# Side-chain swaps in a minibinder against an SRPBCC family protein

The target is an SRPBCC family protein from Thermoleophilia.

Target sequence: MRQVTVDTVISASPEEVFDFVADLSQRPSFCDHYLKDYRLARANPVGMGAAARFLLDGPVFRERAGLAVVECERPRRIVEEGSMGRRGRSRLAAVYEFFQEEDGKTRVQLTTHSEPATAIDRLRQRGAHGWVKRQTNKALDRLKQTLEEPGREPLTRVTMAGYDPAKAPRFGGHVPARRKPASADG

Starting minibinder sequence: QYDPDRDYDYDDPADFAAFQRDSLIVLRERYSDPAARRRVADRLRAAVRGDPRYQRIYREVFGE

Co-folded model of the target and the binder:
């Protein structure tokens, strides 16, 4: 299992940070540098069962992926699970945790996991570790900038991502069924 | 008003239109305050001003 953990401290309450991250329609505002073509898979972008599909387009791989919210404990924890690759062969997870700090600040910790299906997939995912760490660090930096800046845009463009007049709608990746057991990553 | 378990196929124009409508219903229900709803609606309308189908669906959902 490959694991990357990054964190940052944001000058906002855990509830404010949690509510922003838990709304998948807001996700591209801090993740669109590496979660390309991000599209909601279900109409409600908030809470258990919310799901999205995207393209992971790294230096050594290009994979369709999908994640769904399988655990959502406001204001402390969000777990997203899914898969990437043909027929969903590699499993993915992303865990957001929110810890209260002094002066109304929040520490956000993002842990990403991948479970390769084959030995070849294991070697590819090992080679992508540094890239994932850089992209997720940048994602938390962008999240911090967004939540700490006065003119931030609270509205998502996820439902609008496919409305570029020059582009056609795109296929999404595989997402897990809504009734996934809550203990999948324990 | 919408099926929360539905998984939409964006390549099917009818299914994509259903996603557009259902996601706007979700946003309308999320903002019960008329002023907040108006601000969200104005930003969405501006984001997709070049899409006549979305504008029609938007007017149907928000009653404009």

All structures, and all judgments of whether a swap strengthens, weakens or preserves binding, are computed rather than measured.

1. As a variant of the starting design, the first parent, Y8W is predicted to be a far weaker binder. The binder's loop residue Y8 forms a backbone-to-backbone hydrogen bond with target A41 and rests against target R42 and A43. With tryptophan, the binder cannot be placed reliably. The larger ring may not fit where the two backbones must meet, and Y8 stays.

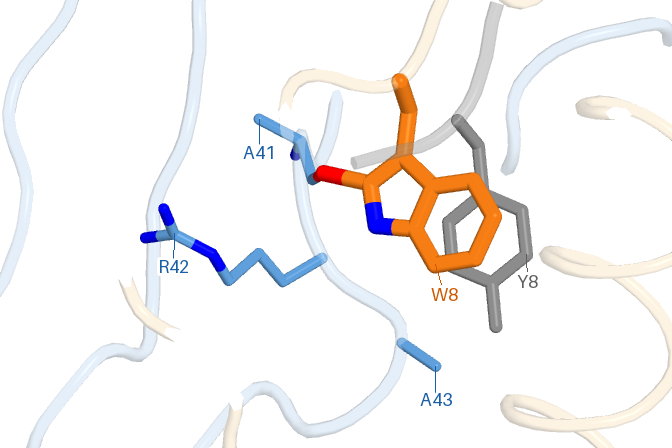
Y8W beside target A41, R42 and A43, with the old side chain in gray, the new one in orange and target residues in blue. Only one of the repeated predictions is pictured each time, with dashes for its possible hydrogen bonds; the text goes by what most predictions agree on, which may be fewer bonds.

2. The V40E variant is expected to bind more strongly and becomes the parent. Neither side chain, in the binder's second helix, keeps a steady contact with the target. The binder shifts: its R30 trades a salt bridge with target D23 for a hydrogen bond to target N44, and its L44 leaves target M160. These contacts do not readily explain the gain.

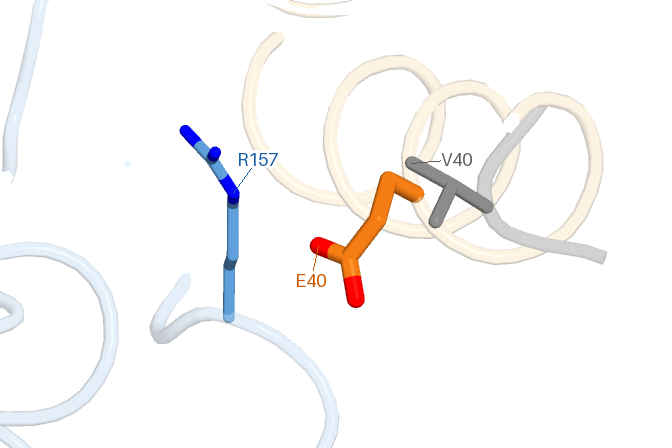
V40E and target R157, with the old binder laid onto the new pose.

3. For predicted binding, Y10K is very harmful. The binder's loop residue Y10 lies against target R39 and hydrogen-bonds to the backbone of target L40, whereas the lysine variant finds no dependable binding position. Losing the ring while bringing a positive charge toward an arginine is a plausible cause. The parent is unchanged.

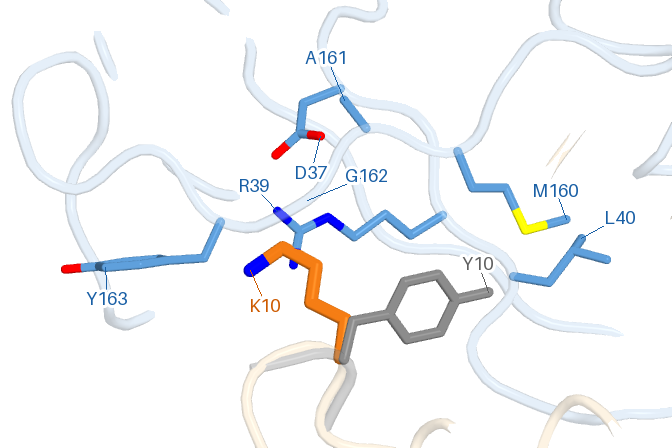
Y10K laid onto the parent's pose, with target residues including R39, L40 and M160 to Y163.

4. Compared with the parent, Y10Q is a weaker binder in the model and is set aside. In a shifted pose, glutamine preserves the hydrogen bond to the backbone of target L40 but loses tyrosine's packing against target R39. This suggests that the hydrogen bond alone is not enough.

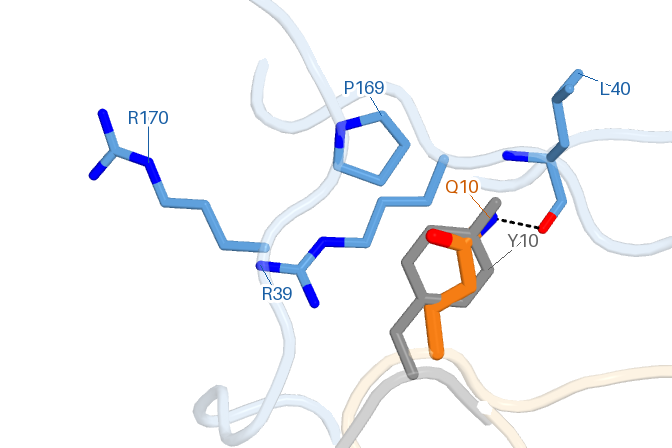
Y10Q and target R39, L40, P169 and R170, with the old binder laid onto the new pose.

5. The Y10E variant is predicted to bind less strongly, so tyrosine stays. Glutamate rests against target R39 and forms a salt bridge with it, and a shift brings binder F19 against target A43. The hydrogen bond to target L40 is gone, however, and a complementary charge apparently cannot make up for losing both that bond and the ring.

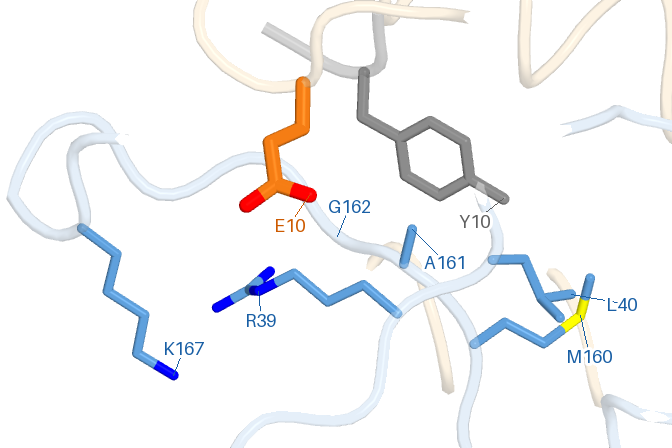
Y10E with target R39, L40, M160, A161, G162 and K167.

6. Y10L is detrimental to computed binding and is not kept. Leucine contacts target R39 and A161, but its hydrocarbon side chain cannot hydrogen-bond to target L40. The binder slips, gaining a backbone hydrogen bond from its Y8 to target R53 and a contact between its F19 and target A43. Tyrosine's advantage over these replacements probably lies in supplying both a flat packing surface and a hydrogen-bonding group.

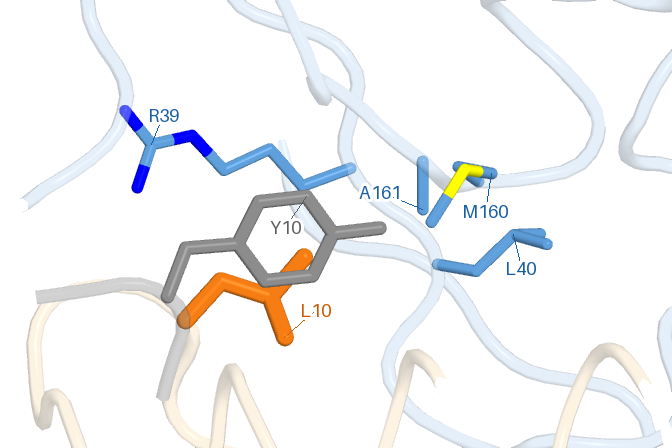
Y10L and target R39, L40, M160 and A161, with the old binder laid onto the new pose.

7. As a variant of the parent, D7N is predicted to be about equally effective. The binder's loop residue D7 forms a salt bridge with target R53, while neutral asparagine only grazes target A41, R42, R53 and V175. The shifted pose adds the backbone hydrogen bond from binder Y8 to target R53 and sets binder F19 against target A43, which may offset the loss. The parent retains D7.

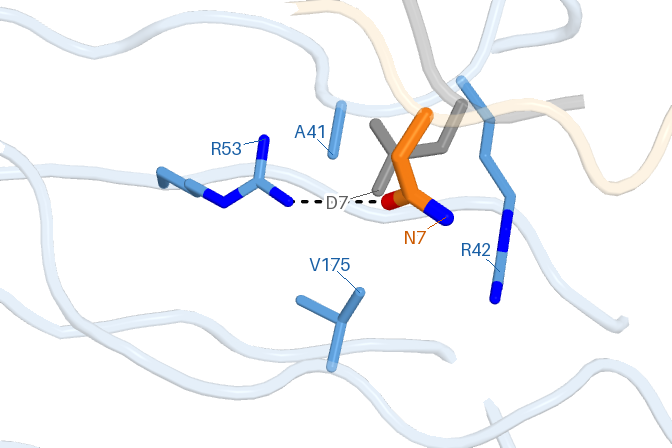
D7N with target A41, R42, R53 and V175.

8. The A47G variant is expected to bind less strongly and is dropped. Binder A47, in a loop after the second helix, leans on target M160; glycine holds no lasting contact, although binder Y8 gains its backbone hydrogen bond to target R53 as the pose moves. The cost may come from losing a small hydrophobic contact, from a more flexible backbone, or both.

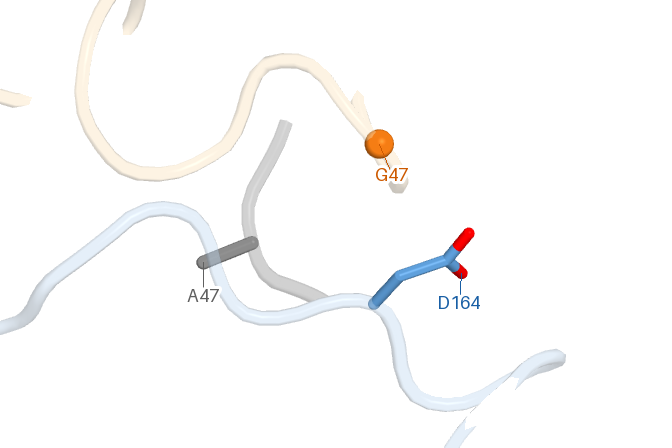
A47G and target D164, with the old binder laid onto the new pose.

9. For modelled binding, R45F is beneficial, and it joins V40E in the parent. Neither arginine nor phenylalanine at this site in the binder's second helix touches the target consistently. The pose adjusts and binder F19 meets target A43, but that contact also appears in variants that bring no improvement. The effect seems indirect, and its cause is unclear.

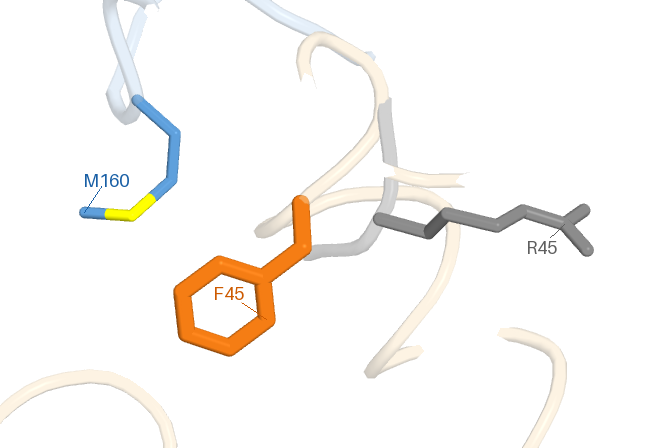
R45F and target M160, with the old binder laid onto the new pose.

10. Relative to this parent, D5G is computed to be about as good a binder. The binder's loop residue D5 lies against target R178 and forms a salt bridge with it; glycine, in a shifted pose, merely brushes target R42. The bridge appears to contribute little overall, as is common when water competes for the charges. The swap is not carried forward.

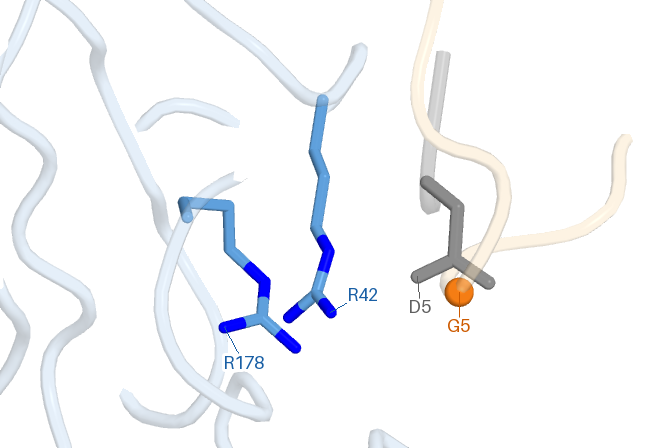
D5G with target R42 and R178.

11. The D7E variant is predicted to bind more strongly and becomes the parent. Where aspartate pairs only with target R53, glutamate forms salt bridges with both target R42 and R53, and also rests against R42 as the binder resettles. The charge is unchanged, so the likely advantage is reach: one more methylene group lets the carboxylate engage both arginines.

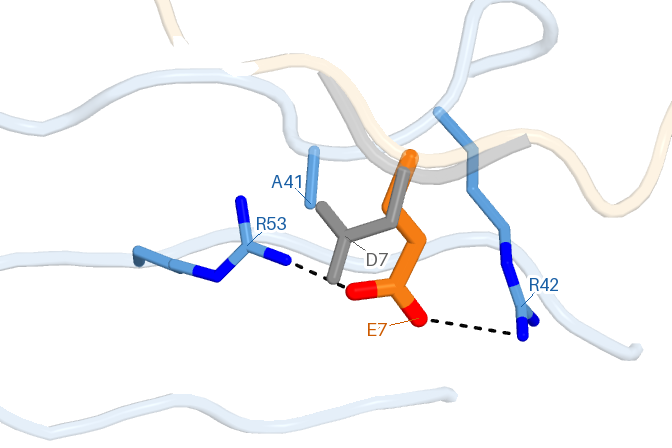
D7E and target A41, R42 and R53, with the old binder laid onto the new pose.

12. E7K harms predicted binding, and glutamate is retained. Lysine still lies along target R42 in a shifted pose, but both salt bridges vanish and its positive charge sits close to target R53. Taken with aspartate and asparagine, this suggests that binder position 7 benefits from length and negative charge together.

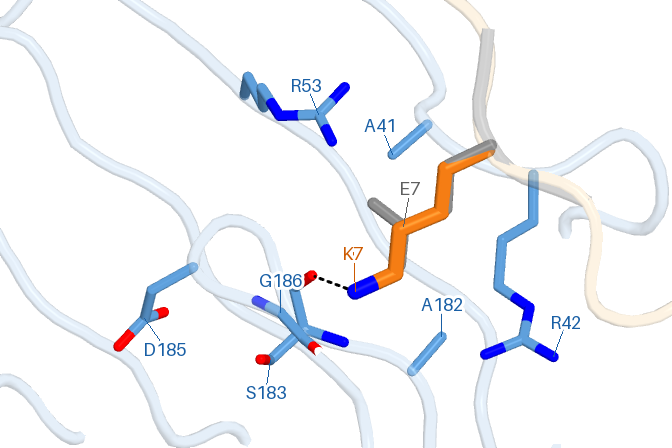
E7K and target residues including A41, R42 and R53, with the old binder laid onto the new pose.

13. Set against the parent, R6N is a far weaker binder in the model. The binder's loop residue R6 only skims target A41 and R42. Asparagine makes similarly faint contact with target R42, A177 and R178, but the binder adopts a different pose. Such light contacts do not explain so large a loss; arginine may help shape the binding loop. R6 stays.

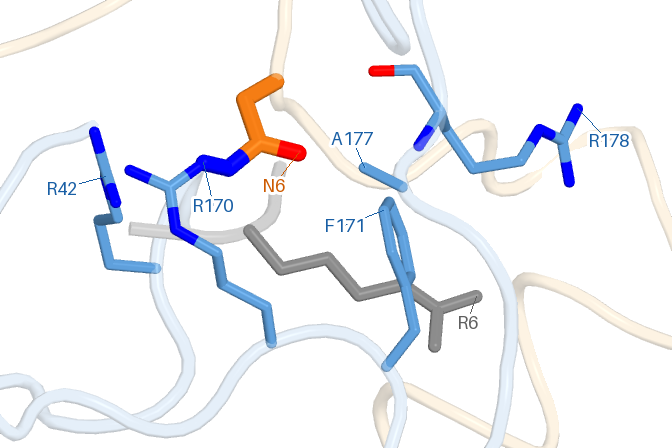
R6N and target R42, R170, F171, A177 and R178, with the old binder laid onto the new pose.

14. The D22F variant is expected to bind much less strongly and is discarded. D22, in the binder's first helix, makes only glancing contact with target A43, yet phenylalanine leaves no trustworthy model of the complex. Binder Y8, F19 and V26 already gather around target A43, so a bulky ring may crowd them, though the lost charge could also matter.

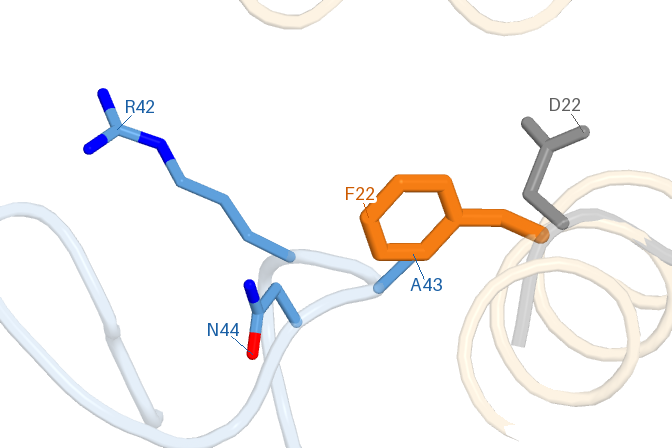
D22F laid onto the parent's pose, with target R42, A43 and N44.

15. For computed binding, F16E is severely harmful, and the parent stands. F16, in the binder's first helix, has no persistent target contact in the parent, and glutamate scarcely reaches target A161. The pose shifts, however, and binder D11 loses its salt bridge with target R39. The ring may support the binder's neighboring acidic loop, which another negative charge could unsettle.

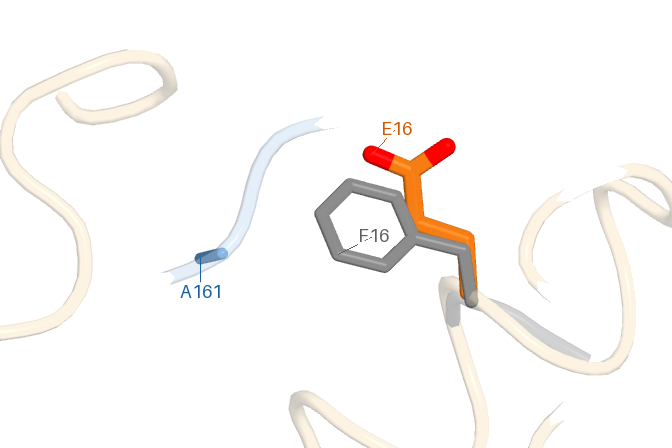
F16E and target A161, with the old binder laid onto the new pose.

The best design of the series carries D7E, V40E and R45F. It is predicted to bind far better than the starting design, and its interface is modelled with confidence.

Final sequence: QYDPDREYDYDDPADFAAFQRDSLIVLRERYSDPAARRREADRLFAAVRGDPRYQRIYREVFGE

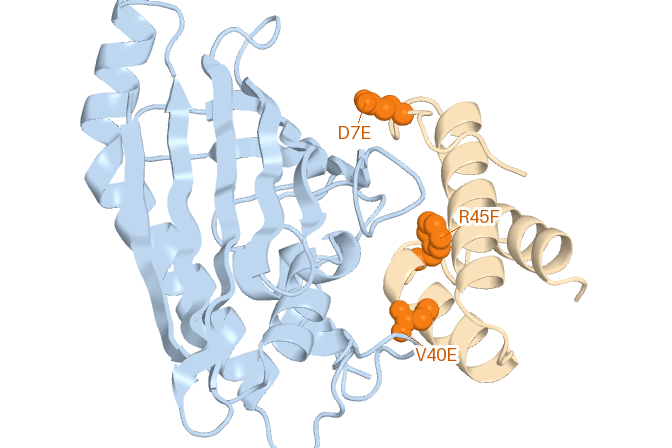
The whole final complex, with the target in pale blue, the binder in pale orange and the side chains that differ from the start as orange spheres.

The predictions favor a binder loop that follows target R39 to A43, combining backbone hydrogen bonds with aromatic packing and acidic partners for the arginines. Tyrosine is preferred at binder position 8, which hydrogen-bonds through its backbone to target A41 and R53, and at position 10, which engages both target R39 and L40. Position 7 does best with glutamate, bridging target R42 and R53, while binder D11 pairs with target R39.

Contacts not tested by swaps complete the interface. Binder Y2, F19 and V26 offer aromatic or aliphatic surfaces around target A43, binder R43 hydrogen-bonds to target S25, and binder L44 rests against target F171. The predictions also favor binder E40 and F45 and the retention of R6, F16 and D22, despite little direct contact, and prefer alanine to glycine at position 47. They argue against bulkier rings at binder positions 8 and 22, positive charge at 7 and 10, an acid at 16, and replacements for Y10 that keep only its packing or only its hydrogen bond.